Researcher: The target is a DUF2384 domain-containing protein from Luteibacter, possibly just one domain of it: MPQTSPTFAELASELTRLHDAREAAITRALDALEGSHPPLAQLMLCCIGDRQRAARWLVMPQRAFAGRSACDMLADGDVDAVWDQVVFKQFGTVAAV

The starting design is a 63-residue minibinder: SPLLRLVSRFNAAGGFTPEEQRTAREQFAKALSGDPKEIRDALKILADLLDRKEKELARAANN

Structure prediction before any mutation:
């Protein structure tokens, strides 16, 4: 039986479930990019060299996107903004090390 | 890898015009999906663009 704090046990379980769902969505986001914009996805993977780190970059909030992710920019159709971050900003430095 | 070295140079340089940005996007796409000749041509265009931009920036910094 759960102890005297079932609210925190429920919160911990929910946070784990949301974390797992987010991790699955992150993997799907990179897969989707590889299907829809293969050269951009390949460039990101060449620069980062690690699929998990590339996928995380794709979904992380960025100041360059006003707190939105590259995935959000792609959803809006602004592929050029993502290309510009990869090519012209310190993308490789942040991701490589 | 020549591609990674080019990206690193673009990351460092800055000050690209919208036209230069469009050219770089197009040529990186070709370098990542073209046949060997198209890849070689795209990498040359990228290198030439960087050479010109880096000289421009070096002159500005010296003045």
């Amino acid at each position: 039986m759960p102890q005297t704090s079932p609210t925190f046990a429920e919160l911990a379980s929910e946070l784990t479930r949301l974390h797992d769902a987010r991790e699955a969505a992150i993997t799907r986001a990179l897969d989707a990019l590889e299907g829809s914009h293969p050269p951009l996805a390949q460039l990101m993977l060449c620069c980062i060299g690690d699929r998990q780190r590339a996928a995380r970059w794709l979904v992380m909030p960025q100041r360059a996107f006003a707190g939105r992710s590259a995935c959000d920019m792609l959803a809006d159709g602004d592929v050029d903004a993502v290309w510009d971050q990869v090519v012209f900003k310190q993308f490789g430095t942040v991701a490589a090390v | 890898s020549p591609l990674l070295r080019l990206v690193s140079r673009f990351n460092a340089a800055g000050g690209f015009t919208p036209e230069e940005q469009r050219t770089a996007r197009e040529q990186f796409a070709k370098a990542l999906s073209g046949d060997p000749k198209e890849i070689r041509d795209a990498l040359k265009i990228l290198a030439d663009l960087l050479d010109r931009k880096e000289k421009e920036l070096a002159r500005a910094a010296n003045n």

How does it sit?

Modeller: Every structure and binding effect here is computed, not measured. The binder's first helix lays L3, L4 and V7 against target L43, C46 and C47, while its N11 hydrogen-bonds to the target backbone. Binder F10, F16, Q21 and A24 gather around target F88. Along the second helix, R25 forms salt bridges with target D80 and D84, and F28, A29 and L32 cover a patch including target P39, L43 and W83. This is our first parent, the best design so far, against which a variant is judged.

Researcher: Can I order A24H without worrying about losing binding?

Modeller: No, predicted binding drops sharply. The binder's A24 rests against target F88, and the histidine variant has no reliable placement. The ring probably needs more room than that spot offers.

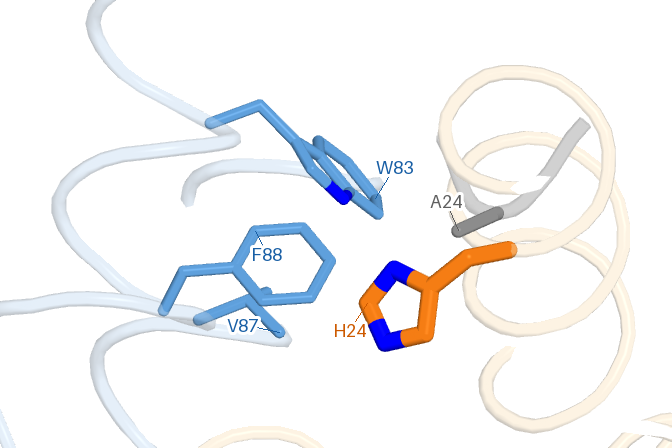
A24H near target W83, V87 and F88, with the old side chain gray, the new one orange and target residues blue. Here and below, any dashes link polar atoms that lie close in one sampled model; only those that persist from model to model count as bonds in the text.

Researcher: Does the R25F, L32V variant bind more tightly than the parent?

Modeller: No, it is predicted to be far weaker, with no dependable binding arrangement. Phenylalanine cannot make arginine's salt bridges to target D80 and D84, and valine has less reach than leucine toward target P39, Q42 and L43. Either could be responsible.

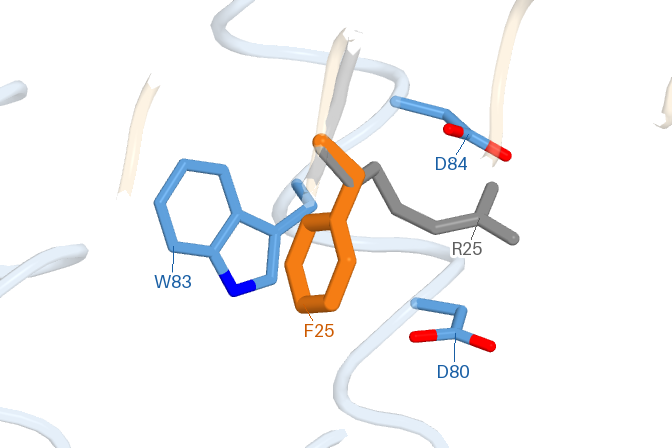
R25F overlaid on the parent's pose, beside target D80, W83 and D84.

Researcher: For E20A, indicate the direction of any change in binding.

Modeller: Upward, in the prediction, so this becomes the parent. Neither residue keeps steady contact with the target, so contacts don't explain the gain. Alanine may favor the binder's second helix, or shedding a negative charge may suit the acidic target surface.

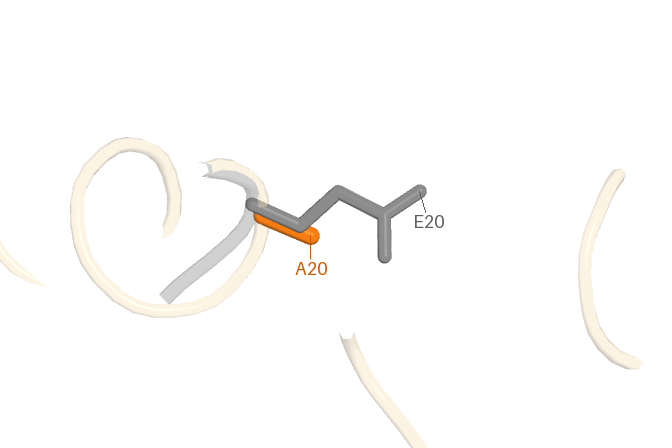
E20A, with no target residue close enough to draw.

Researcher: Which way does binding move with L4I and N11D?

Modeller: Steeply downward, as modelled. Binder position 4 shifts from target C47 to C46. D11 still touches target F88 and K89 but loses asparagine's hydrogen bonds to their backbone. Aspartate's side chain cannot donate such bonds, a plausible cause, though L4I may contribute.

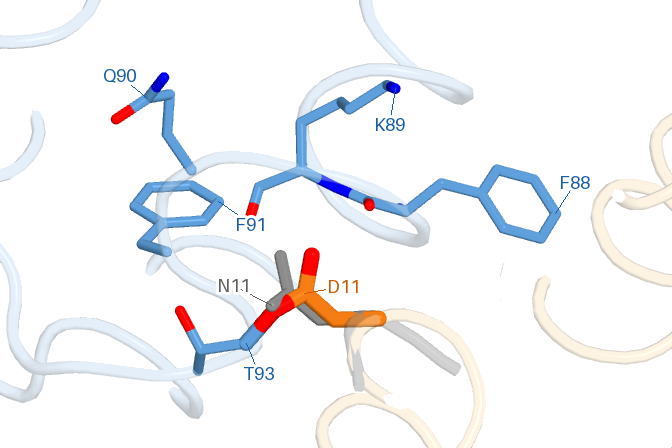
N11D beside target F88, K89, Q90, F91 and T93.

Researcher: Is Q21L predicted to be the better binder?

Modeller: No, far worse. The parent's Q21 lies against target F88, whereas the leucine variant finds no convincing fit. With target D84 nearby, this position may need a polar tip.

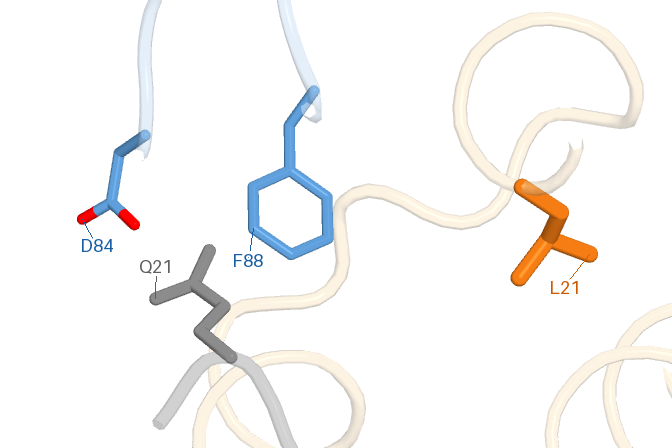
Q21L superimposed on the parent's pose, near target D84 and F88.

Researcher: Is A24G harmful or helpful to the complex?

Modeller: Harmful, by the prediction. Glycine only grazes target F88. Binder V7 also loses contact with target V87, and binder N11 loses its hydrogen bond to the F88 backbone. Alanine's methyl seems to fill a small space that histidine would crowd, and glycine may also loosen the helix.

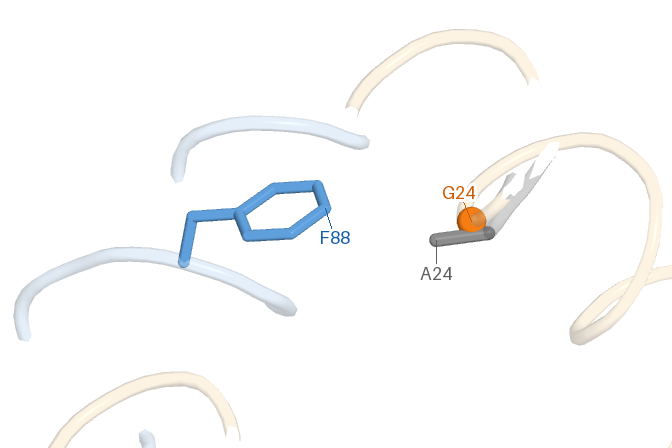
A24G next to target F88.

Researcher: Can I order L32Q and expect to keep binding?

Modeller: No, expect a large loss. The binder's leucine nestles against target P39, Q42 and L43, and with glutamine the placement becomes uncertain. A polar amide is probably a poor match for this mostly greasy patch.

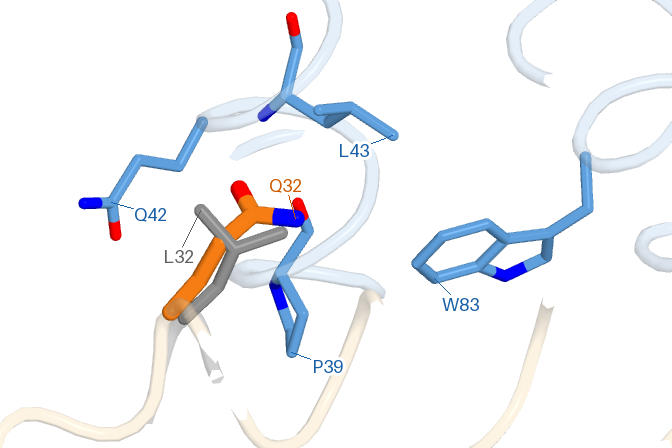
L32Q overlaid on the parent's pose, near target P39, Q42, L43 and W83.

Researcher: Does the L32M variant bind more tightly than the parent?

Modeller: No, predicted binding is weaker. Methionine keeps leucine's contacts with target P39, Q42 and L43. Elsewhere, binder L3 gains target C46, while binder N11 loses its bond to the target's F88 backbone. The local contacts don't explain the decline, though that distant loss might.

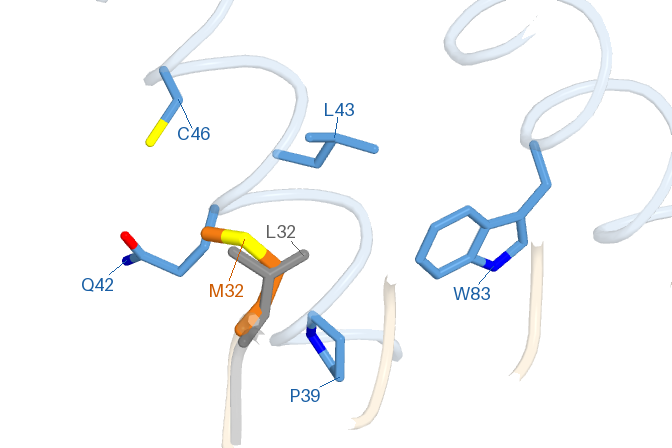
L32M among target P39, Q42, L43, C46 and W83.

Researcher: What is the direction of any change with F10K?

Modeller: Predicted binding deteriorates greatly. The binder's F10 covers target V87 and F88, and the lysine variant has no trustworthy docking position. Replacing a broad aromatic face with a charged chain likely leaves those hydrophobic residues poorly covered.

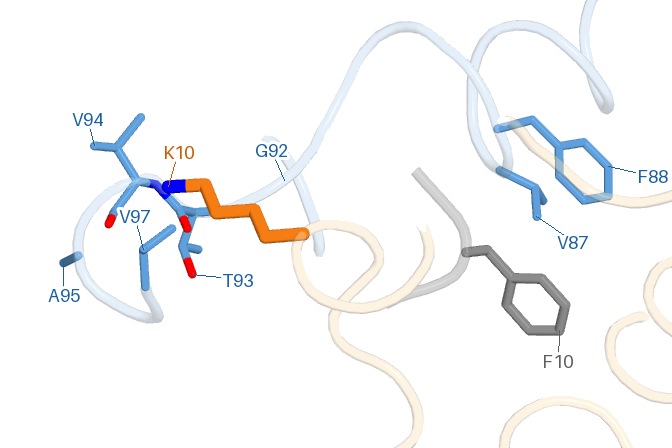
F10K placed on the parent's pose, with target V87, F88, G92, T93, V94, A95 and V97.

Researcher: Which direction does binding move with R25Q?

Modeller: Far downward in the prediction, and the binder's placement is unclear. Arginine lies along target W83 and pairs with target D80 and D84. Glutamine is polar but shorter and neutral, which suggests that polarity cannot replace charge and reach.

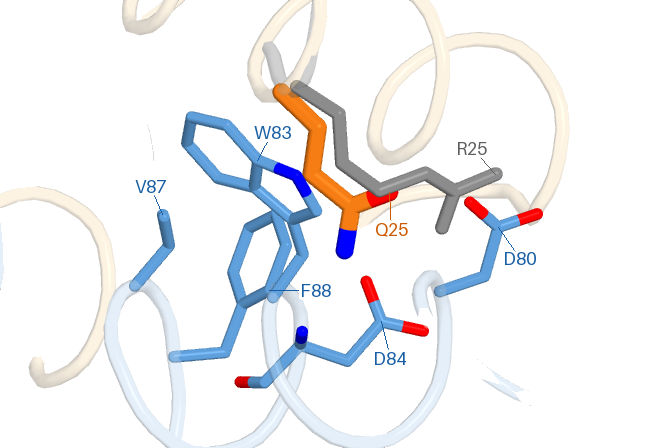
R25Q overlaid on the parent's pose, with target D80, W83, D84, V87 and F88.

Researcher: Is the L4F, F28W variant predicted to be the better binder?

Modeller: No, much worse, without a credible bound arrangement. In the parent, L4 touches target C47, and F28 meets target L43, W83 and V87. Both mutations add bulk, so crowding is plausible, but neither can be singled out.

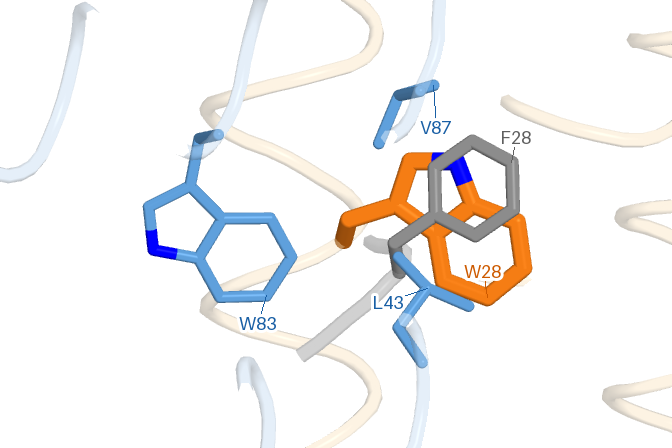
F28W beside target L43, W83 and V87.

Researcher: Is N11K harmful or helpful?

Modeller: It is predicted to help, and joins E20A in the parent. Asparagine hydrogen-bonds to the backbone of target F88 and K89. Lysine bonds to that of V86 and K89, still touches F88 and K89, and adds contact with V87. A target helix ends here, and its exposed carbonyl oxygens should welcome a positive donor. That would also fit the poor showing of the aspartate-containing variant.

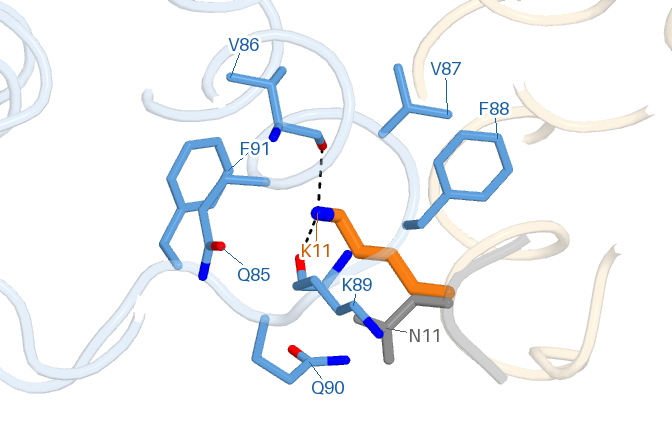
N11K beside the target stretch from Q85 to F91.

Researcher: On this parent, can I order Q21L without worrying about binding?

Modeller: No, predicted binding again falls a long way. This time leucine is seen against target F88, just like glutamine, so contacts don't explain the loss. Hydrophobic contact alone seems insufficient here.

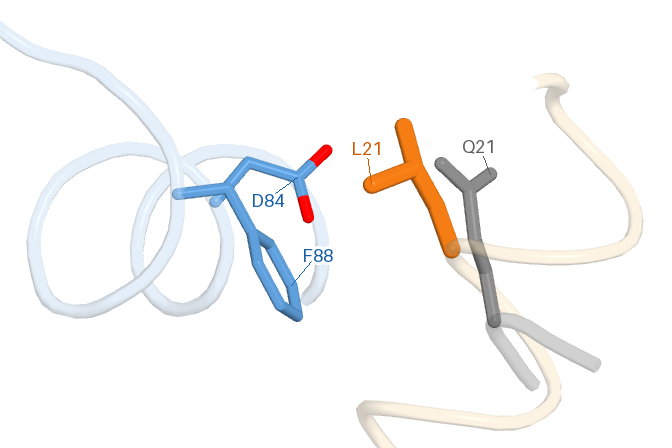
Q21L near target D84 and F88.

Researcher: Does R25I bind more tightly than the parent?

Modeller: No, modelled binding is much weaker, and no reliable complex emerges. Isoleucine could offer greasy contact to target W83, but no charge for target D80 and D84. Every variant lacking this arginine fares badly, pointing to the salt bridges as an anchor.

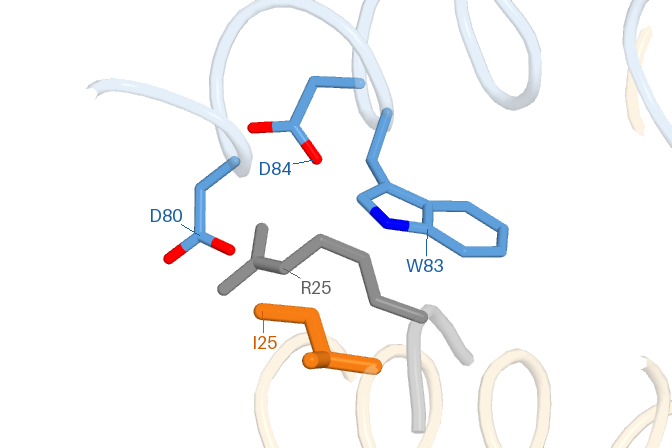
R25I superimposed on the parent's pose, beside target D80, W83 and D84.

Researcher: For A29D with L32A, indicate the direction of any change.

Modeller: Strongly downward, as computed, with the docking left uncertain. The binder's A29 sits against target P39 and W83, an unwelcoming place for a charge, while shrinking L32 would uncover target P39, Q42 and L43. Their effects cannot be separated.

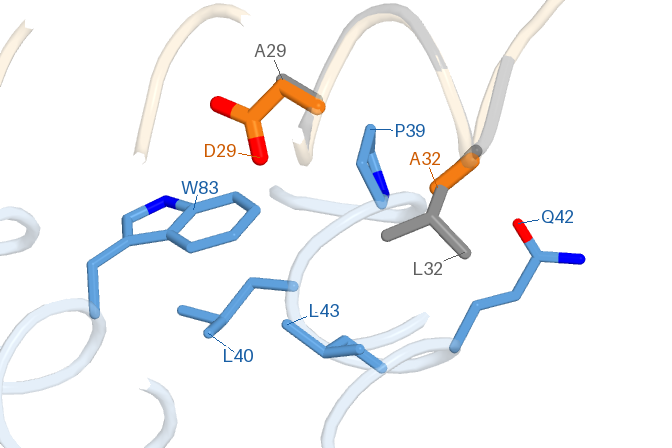
L32A and A29D overlaid on the parent's pose, with target P39, L40, Q42, L43 and W83.

Researcher: Which way does L32M move binding now that the parent has K11?

Modeller: Predicted binding stays about flat, so the parent keeps leucine. Methionine again meets target P39, Q42 and L43, and binder L3 picks up target L43. No hydrogen bond is lost this time, so methionine's cost may depend on the rest of the binder.

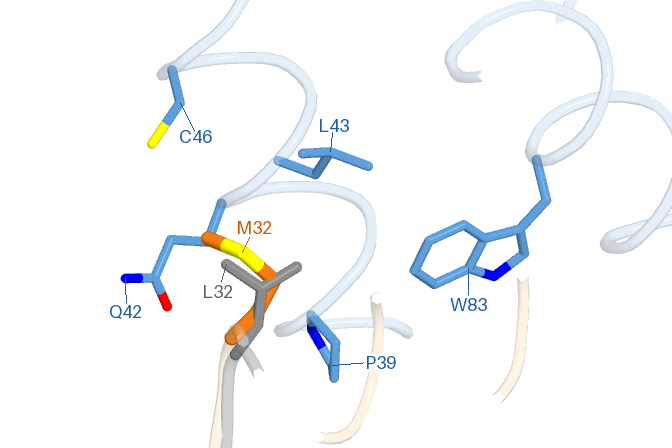
L32M beside target P39, Q42, L43, C46 and W83.

Researcher: Is V7A predicted to be the better binder?

Modeller: No, far worse. Valine contacts target L43 and C47, whereas alanine only brushes target V87. Binder K11 also loses its bond to the target's K89 backbone. Valine's bulk probably helps seat the first helix.

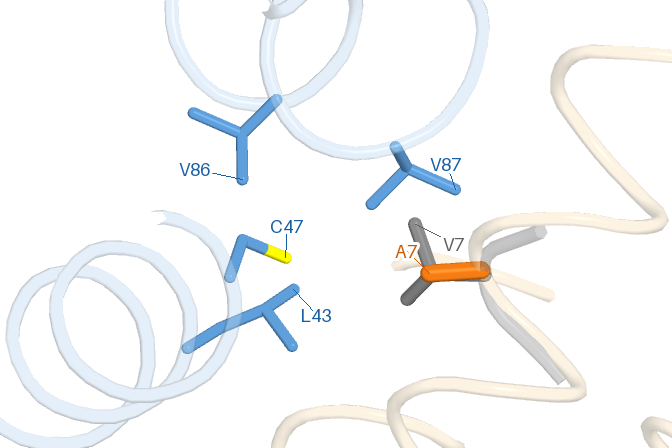
V7A near target L43, C47, V86 and V87.

Researcher: Are Q21K and F28L together harmful or helpful?

Modeller: The prediction is helpful, and both are kept. K21 touches target F88 as glutamine does. L28 retains target W83 and V87 but gives up L43, and binder V7 loses target C47. These thinner contacts don't explain the gain. Lysine may suit the nearby target D84, or leucine may fit more comfortably, but neither mutation is isolated.

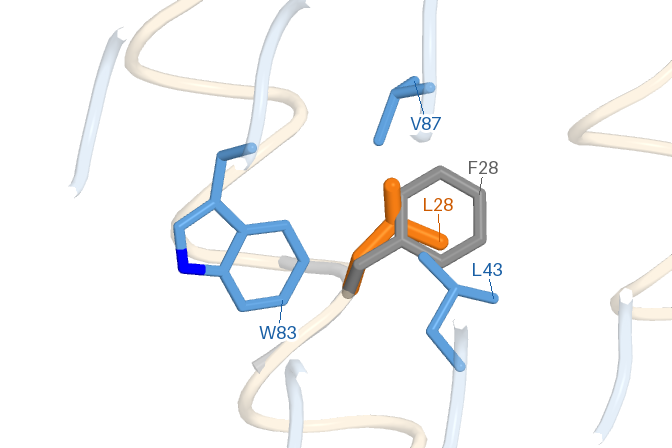
F28L beside target L43, W83 and V87.

Researcher: Which design is best overall?

Modeller: That variant, carrying N11K, E20A, Q21K and F28L, is predicted to bind far better than the start, with a confidently modelled interface. Its sequence is: SPLLRLVSRFKAAGGFTPEAKRTAREQLAKALSGDPKEIRDALKILADLLDRKEKELARAANN

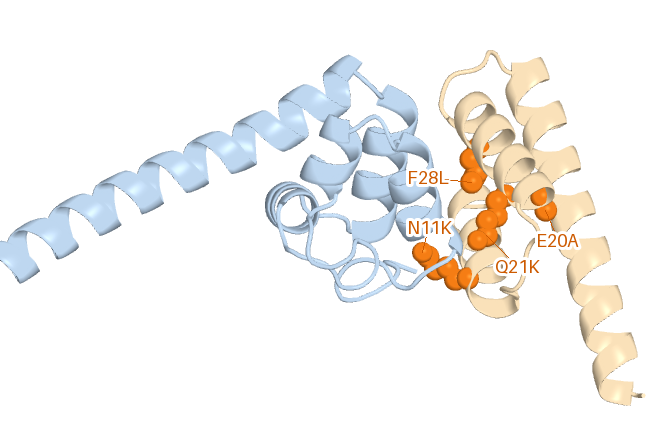
The final complex, with the target pale blue, the binder pale orange and side chains that differ from the start as orange spheres.

Researcher: What does this target want from a binder?

Modeller: The predictions favor hydrophobic cover for the target's L43, W83, V87 and F88, with positive charges alongside. Around target F88, that means binder F10 and F16, a small alanine at 24, and a long, polar-tipped residue at 21. Binder R25 pairs with target D80 and D84, and K11 bonds to the backbone where the target helix ends. Binder L4, L28, A29 and L32 complete the hydrophobic face. Valine is preferred over alanine at 7, although it has no steady contact in the final model, and alanine over glutamate at 20, off the interface.

The predictions argue against replacing R25, and against lysine at 10, leucine at 21, histidine or glycine at 24, and glutamine at 32, where methionine is neutral at best. Aspartate at 11 or 29, larger aromatics at 4 or 28, isoleucine at 4 and smaller residues at 32 also look risky, though that evidence comes only from paired mutations.